# Nanobody mutations at the helix and strand surface of a SnoaL-like protein

The binder, a nanobody, covers one face of a helix and the neighbouring strands of a SnoaL-like domain-containing protein from Actinomycetes. The surface combines charged side chains, a hydrophobic patch and exposed backbone. Every structure and effect described here is predicted, and none rests on a binding measurement.

Target sequence: MNENNKAVRNKELVLHGFTRFAAGDIDVLRTLLAKDFVEHSPGNPSGREAFIAYIAESPVARARLDLKRVVADDEHVMMHYHMTTDDDPRGIAVVDIWRVVDGEIVEHWDVVQPVPEDSQIPHGMF

Starting nanobody: QVQLQESGGGLVQAGGSLRLSCAASGNTDSILYVGWYRQAPGKEREFVAAISSDGIPDYADSVKGRFTISRDNAKNTVYLQMNSLKPEDTAVYYCASNLNGYWGQGTQVTVSS

Structure prediction before any mutation:
Amino acid sequence: MNENNKAVRNKELVLHGFTRFAAGDIDVLRTLLAKDFVEHSPGNPSGREAFIAYIAESPVARARLDLKRVVADDEHVMMHYHMTTDDDPRGIAVVDIWRVVDGEIVEHWDVVQPVPEDSQIPHGMF
Amino acid sequence: QVQLQESGGGLVQAGGSLRLSCAASGNTDSILYVGWYRQAPGKEREFVAAISSDGIPDYADSVKGRFTISRDNAKNTVYLQMNSLKPEDTAVYYCASNLNGYWGQGTQVTVSS
Repeated sequence: MNENNKAVRNKELVLHGFTRFAAGDIDVLRTLLAKDFVEHSPGNPSGREAFIAYIAESPVARARLDLKRVVADDEHVMMHYHMTTDDDPRGIAVVDIWRVVDGEIVEHWDVVQPVPEDSQIPHGMF
Repeated sequence: QVQLQESGGGLVQAGGSLRLSCAASGNTDSILYVGWYRQAPGKEREFVAAISSDGIPDYADSVKGRFTISRDNAKNTVYLQMNSLKPEDTAVYYCASNLNGYWGQGTQVTVSS
């Protein structure tokens, strides 16, 4: 019996966590992130507690997050979404990349791109 | 692009049951995740339950064992079966999909003692 249970569990961990996050429960990140969590995104701090404190004051904590795609394997989960706020209704496209080891998120990278005017994206941004 | 409509709310006695429905229309193939949330008067919105496109559920501790979330992909509908209801479950219940990208308008659940 072969199956991809680890990738599914990784995807589920991240999606369940970020569903609670999107409902305003920032503290869910404390149950998800390893204590020595490593952050690669420019300007974001490493370490679970420093990261949580930083994210709580960031636009993503209050934004509309419209998830477009999730891809996972035995080590990484990648979420592709459109992030918008009242002040930036065109928003940004984001890919978050989470590394998961033994049920904990240990590492993060992201890629962000502002959504341009429709004339520059004839097939849409997503 | 996706529209969500809740139904099934109402008035019920403590200990009773209700089944809420979240019917999706529009580009329903893009729905990856559906969650149920609730907000009581004067309180912050809280997570209740969610189900992934693979059918894997998650529950808040306060409802675990009493509520069951399920999905019927043929009808593009997610259900929340609420058993053993308590007055503390009184709230407006909302469904949302793909994190908080799409929301329904809510359905009132009132549990009387």

Numbering is sequential along each chain and follows no antibody scheme. At the start, the binder's CDR2 lies along the target helix from Lys11 to Arg20, CDR3 pairs with the strand around Leu65 and Leu67, and CDR1 touches both regions. All mutations are in the binder. Each variant is made from, and compared with, the best design so far, called the template.

## The strand edge and the helix

I56L/N100Q is predicted to diminish binding greatly, and the complex cannot be modelled reliably. The template's Ile56 rests against target Glu12, while its Asn100 side chain hydrogen-bonds to the target backbone at Ala22, Ala63 and Leu65. Glutamine's extra carbon may misplace the amide, though either mutation could be responsible.

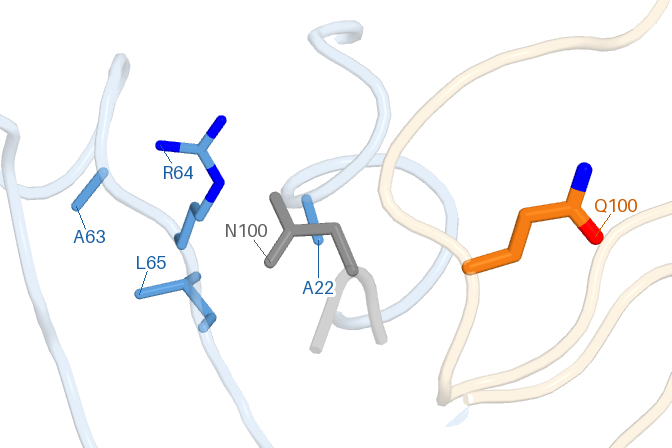
N100Q beside target Ala22, Ala63, Arg64 and Leu65, with the old side chain gray, the new one orange and target residues blue. Dashes in these pictures mark polar contacts in a single prediction; only those that persist from model to model count as bonds in the text.

D58W/N100Y is much less likely to bind, by the model, with no dependable binding mode. Large rings replace both the Asn100 amide and the Asp58 carboxylate that pairs with target Arg20, so lost polar bonds and crowding are both plausible causes.

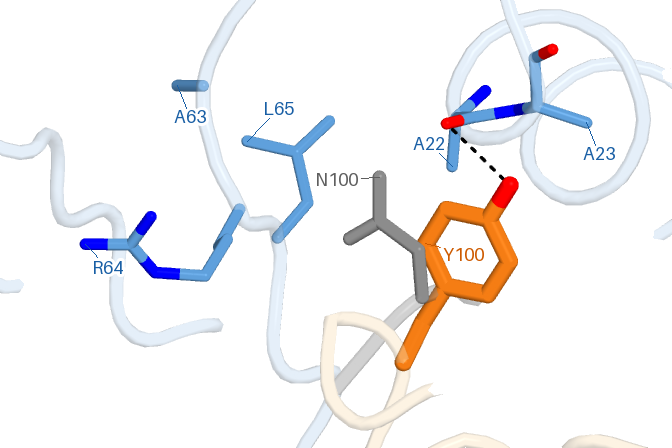
N100Y with target Ala22, Ala23, Ala63, Arg64 and Leu65.

For D58F/G101N, the predicted effect is negative. Binder Phe58 lies against target Glu12 and His16, but Arg20 loses its salt bridge and its hydrogen bond to the binder's Tyr59 backbone. Asn101 bonds to target Asp66 in place of glycine's backbone bonds to Arg64 and Leu65. The new contacts apparently fail to compensate.

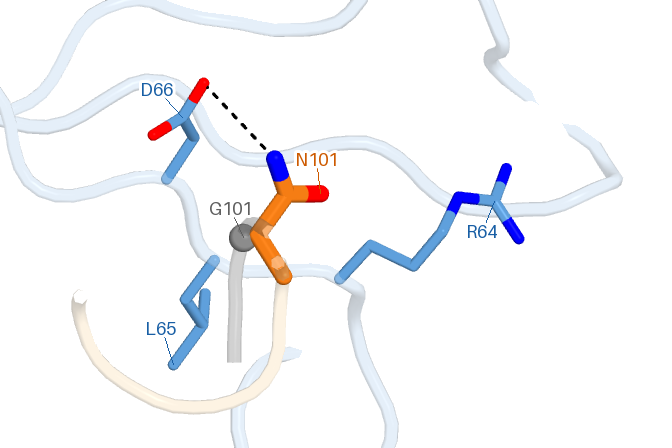
G101N with target Arg64, Leu65 and Asp66.

L32N/L99F/G101R is expected to be a far weaker binder, and its placement is uncertain. The template's Leu32 touches target Leu67 and Arg69, and its Leu99 sits among Phe18, Leu65 and Leu67. A polar residue at 32 or a long one at 101 could disturb strand contacts, but the mutations cannot be separated.

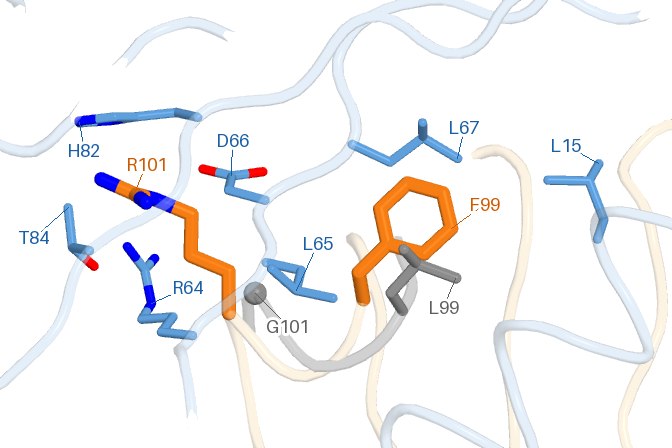
L99F and G101R, overlaid on the template pose, near target Leu15, Arg64 to Leu67, His82 and Thr84.

## CDR2 and the charged residues

I56M/D58E is predicted to be very harmful and gives no trustworthy complex. Methionine keeps a nonpolar group opposite target Glu12, and glutamate keeps a negative charge opposite Arg20. Both reach farther than the residues they replace, which suggests that preserving chemical character is not enough.

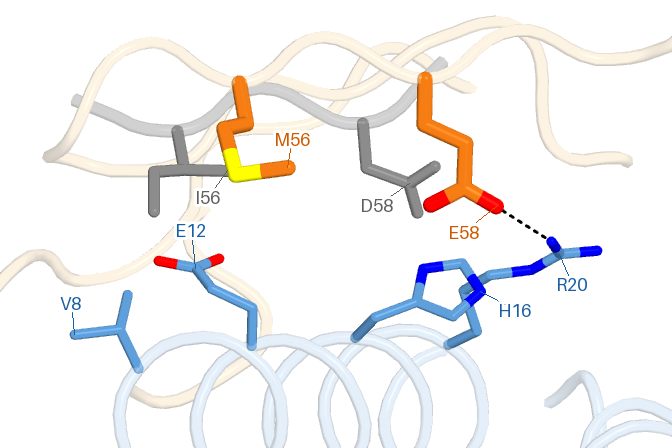
D58E and I56M with target Val8, Glu12, His16 and Arg20.

I56W/P57T is predicted to boost binding and becomes the template. Where isoleucine reached only target Glu12, Trp56 also covers Leu15 and His16. Binder Asp58 takes over from Tyr33 in hydrogen-bonding to His16. Pro57 only grazed the target and Thr57 makes no lasting contact, so broader helix coverage is a likely explanation, although losing proline may also alter the loop.

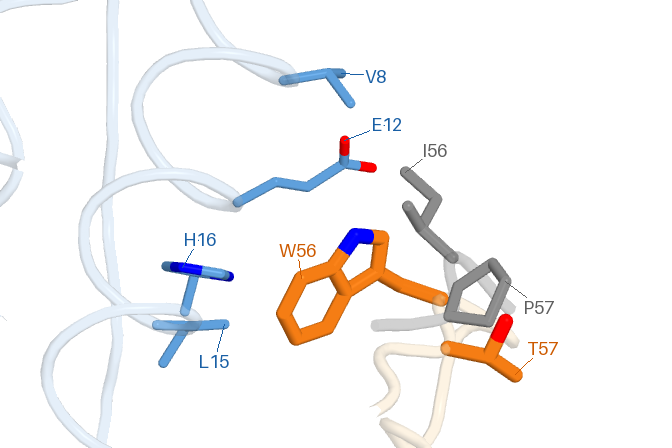
I56W and P57T with target Val8, Glu12, Leu15 and His16.

With D54Q/Y102L, the predicted effect is strongly negative and the pose is unresolved. Glutamine lacks the charge for Asp54's salt bridge to target Lys11, and leucine cannot reproduce Tyr102's hydrogen bond to target Asp66.

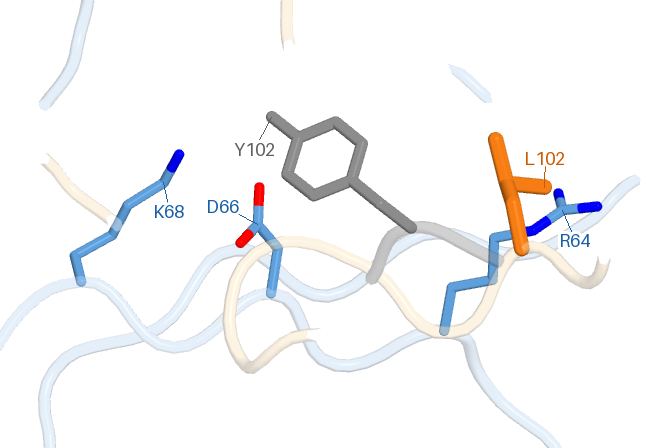
Y102L, overlaid on the template pose, near target Arg64, Asp66 and Lys68.

## The hydrophobic patch and its polar rim

L32D/N100Q is expected to be a much weaker binder, without a well-defined complex. Binder Leu32, now against target Leu67 and Lys68, gives way to a charge that probably suits the leucine poorly. Glutamine again lengthens the amide that bonds to the target backbone.

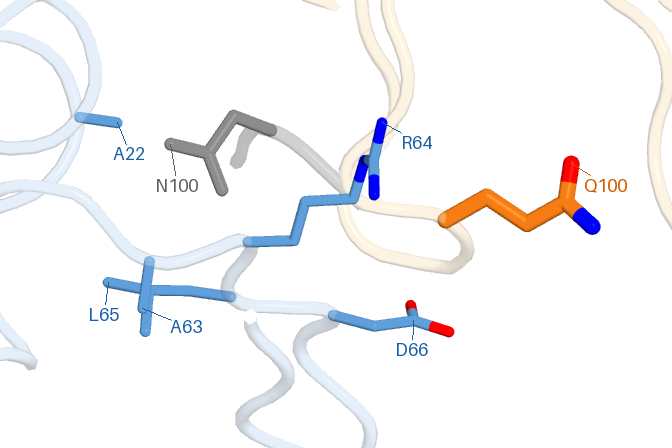
N100Q, overlaid on the template pose, near target Ala22 and Ala63 to Asp66.

By the model, D58N/N100I is far less likely to bind, and no reliable arrangement emerges. Asn58 lacks the charge that pairs with target Arg20, and isoleucine has no side-chain group to replace the hydrogen bonds of Asn100.

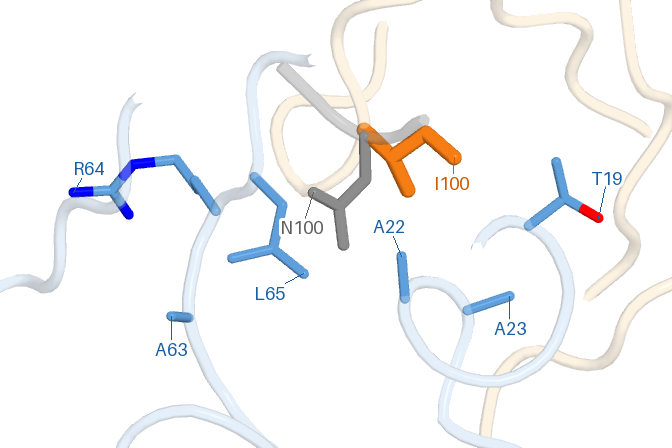
N100I with target Thr19, Ala22, Ala23, Ala63, Arg64 and Leu65.

Y33N/L99W is predicted to diminish binding sharply, leaving the interface undefined. Asparagine offers less nonpolar surface than Tyr33 to target Leu15 and Thr19, while tryptophan may be too large for the pocket around Phe18.

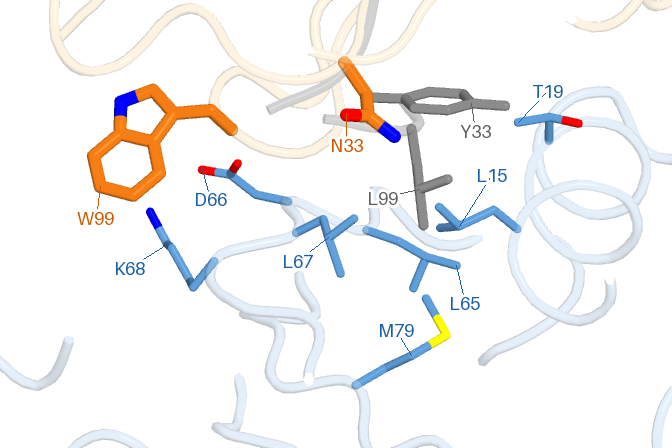
L99W and Y33N, overlaid on the template pose, near target Leu15, Thr19, Leu65 to Lys68 and Met79.

The predicted effect of L99F/N100E is also strongly negative, with no credible pose. Phenylalanine keeps binder position 99 hydrophobic, but glutamate cannot donate hydrogen bonds as Asn100 does and may be repelled by the target's backbone carbonyls.

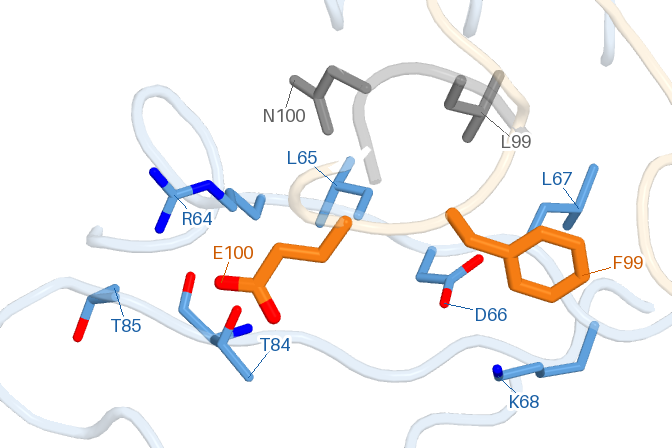
N100E and L99F, overlaid on the template pose, near target Arg64 to Lys68, Thr84 and Thr85.

L32T/D54R/Y59F is predicted to be highly harmful, and the model cannot place it with confidence. Threonine offers less surface to target Leu67, and arginine sets a positive charge opposite Lys11. Binder Tyr59 bonds to target Arg20 through its backbone, which phenylalanine could in principle still do.

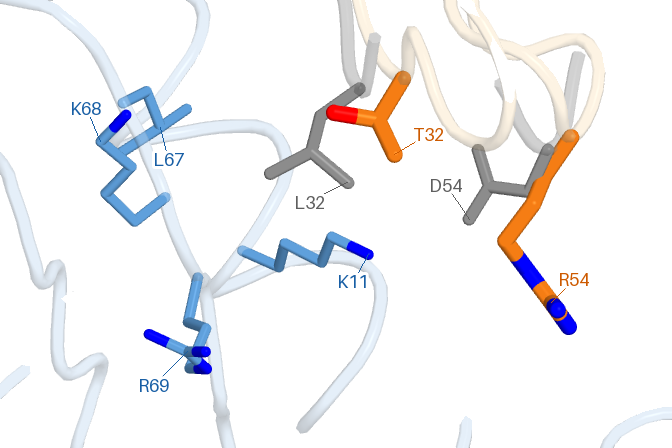
L32T and D54R, overlaid on the template pose, near target Lys11, Leu67, Lys68 and Arg69.

D54L/L99F is much less likely to bind, by the model, and its orientation is uncertain. Leucine removes the charge facing target Lys11 while phenylalanine enlarges the side chain facing Phe18. The lost salt bridge is a plausible cause, but it is not tested alone.

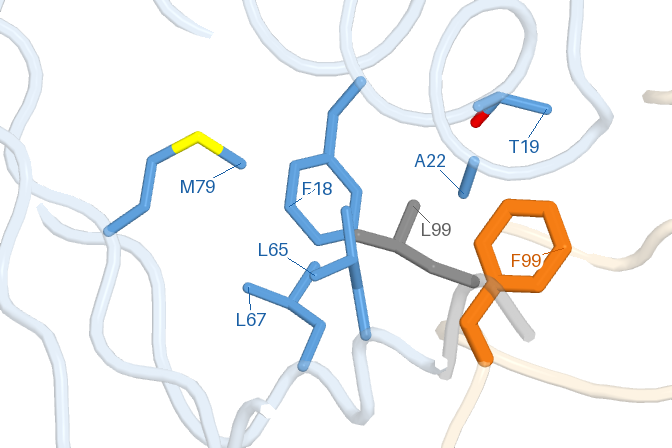
L99F with target Phe18, Thr19, Ala22, Leu65, Leu67 and Met79.

## The helix face and the adjoining pocket

Y33I/D58Y is expected to be a stronger binder and is carried forward. Ile33 keeps the contact with target Leu15 but not Thr19. Tyr58 gives up the Arg20 salt bridge, lies against His16 and hydrogen-bonds to both the side chain and backbone of Glu12. Binder Ser52 also bonds to Glu12, and Trp56 shifts toward target Val8. These new bonds may offset the lost bridge and a closer approach of binder Asp54 to the like-charged Glu12.

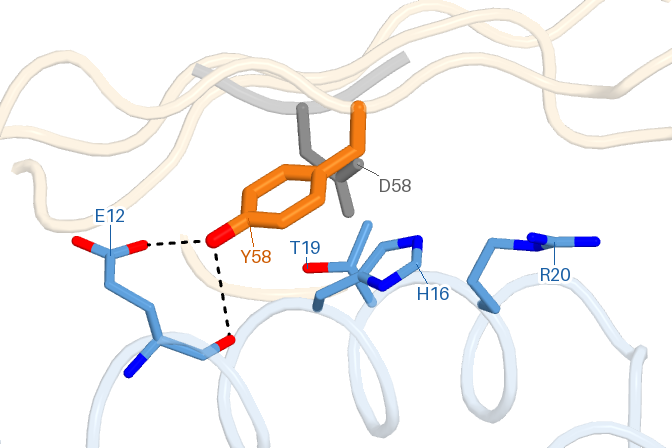
D58Y with target Glu12, His16, Thr19 and Arg20.

D54G/Y58D is predicted to weaken binding greatly. Asp58 regains its bonds to target His16 and Arg20 but lacks tyrosine's bonds to Glu12. Gly54 has no stable target contact, and binder Leu99 loses touch with target Leu65. Removing the Lys11 salt bridge may cost more than relieving the repulsion from Glu12 gains.

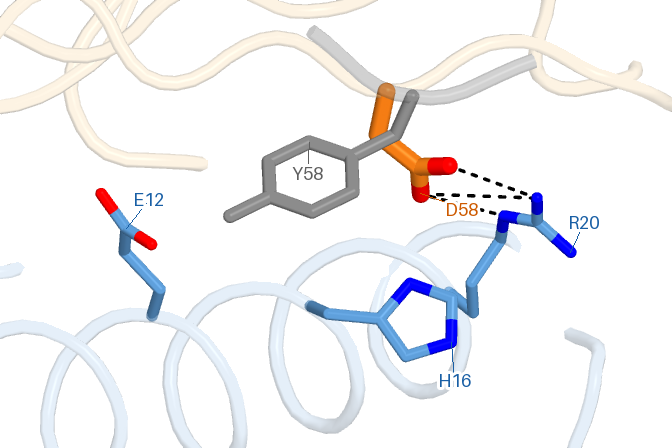
Y58D with target Glu12, His16 and Arg20.

For L32I/A50Y/G101Q, the predicted effect is severely negative, with no convincing complex. Isoleucine changes the branching against target Leu67 and Arg69. Tyrosine adds bulk where Ala50 only brushes target Thr19, and glutamine may strain glycine's backbone pairing with Leu65. The individual effects are unknown.

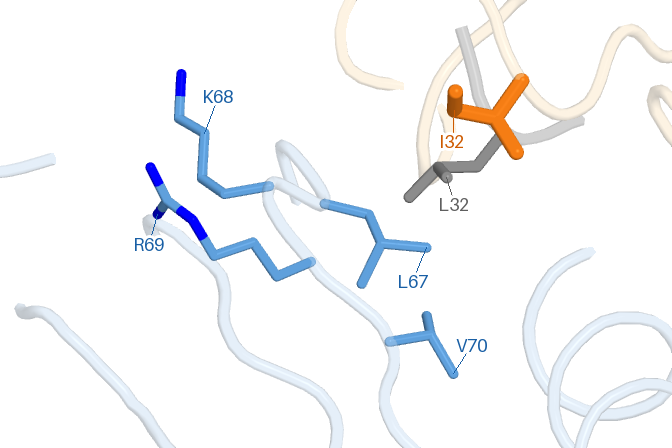
L32I, overlaid on the template pose, near target Leu67, Lys68, Arg69 and Val70.

W56Y/Y58D/L99F is predicted to be helpful and becomes the template. Phe99 keeps leucine's contacts with target Phe18, Thr19, Leu65 and Leu67 and extends to Leu15 and Met79, probably filling the pocket better. Tyr56 trades tryptophan's contacts with Val8 and Arg9 for Leu15 and a hydrogen bond to the Glu12 backbone. Asp58 again bonds to His16 and Arg20, while binder Tyr102 loses its bond to Asp66. L99F and Y58D both appear earlier in unfavorable variants, so their value seems to depend on the accompanying mutations.

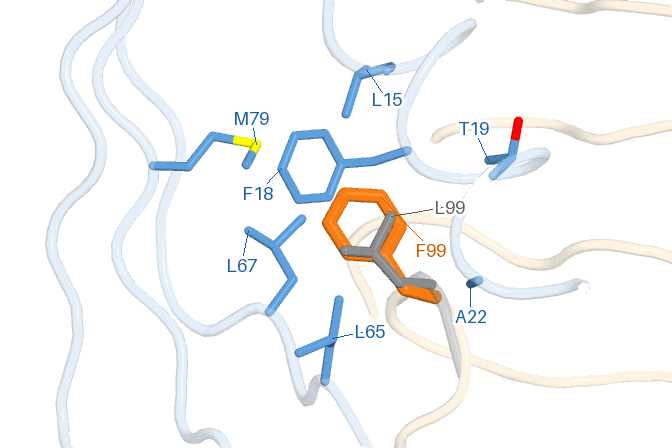
L99F with target Leu15, Phe18, Thr19, Ala22, Leu65, Leu67 and Met79.

## The whole interface

The best design carries Y33I/I56Y/P57T/L99F relative to the start. It is expected to be a far stronger binder, and its interface is modelled with confidence.

Final nanobody: QVQLQESGGGLVQAGGSLRLSCAASGNTDSILIVGWYRQAPGKEREFVAAISSDGYTDYADSVKGRFTISRDNAKNTVYLQMNSLKPEDTAVYYCASNFNGYWGQGTQVTVSS

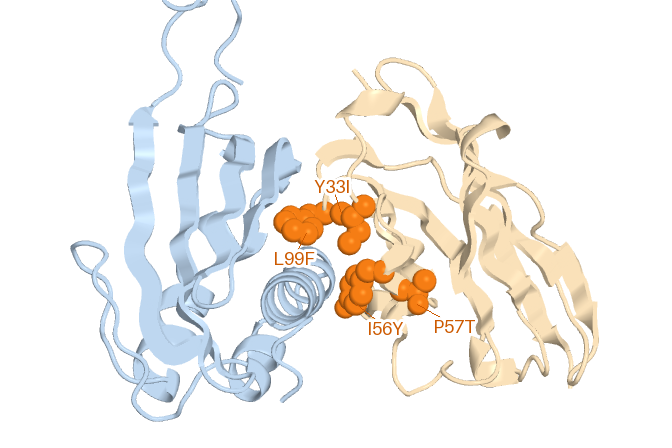
The final complex, with the target pale blue, the binder pale orange and side chains that differ from the start as orange spheres.

Since no mutation is tested alone, the preferences at each position are inferences. Along the strand, the predictions favor backbone pairing through binder Asn98, Asn100 and Gly101, with the short Asn100 amide bonding to the target backbone. The pocket around target Phe18 suits leucine or, in the final setting, phenylalanine at binder position 99. Leu32 and Ile33 supply nonpolar cover for target Leu67 and Leu15.

Along the helix, the predictions favor Asp54 opposite target Lys11 and an aromatic residue at 56 against Glu12. Position 58 can use aspartate to engage His16 and Arg20, or tyrosine to bond to Glu12. Framework Tyr37 and Phe47, never varied, cover the helix around target Thr19. The changes to avoid are replacing Asn100, Gly101 or Leu32 and removing the negative charge at 54, since every variant that does so is predicted to bind more weakly.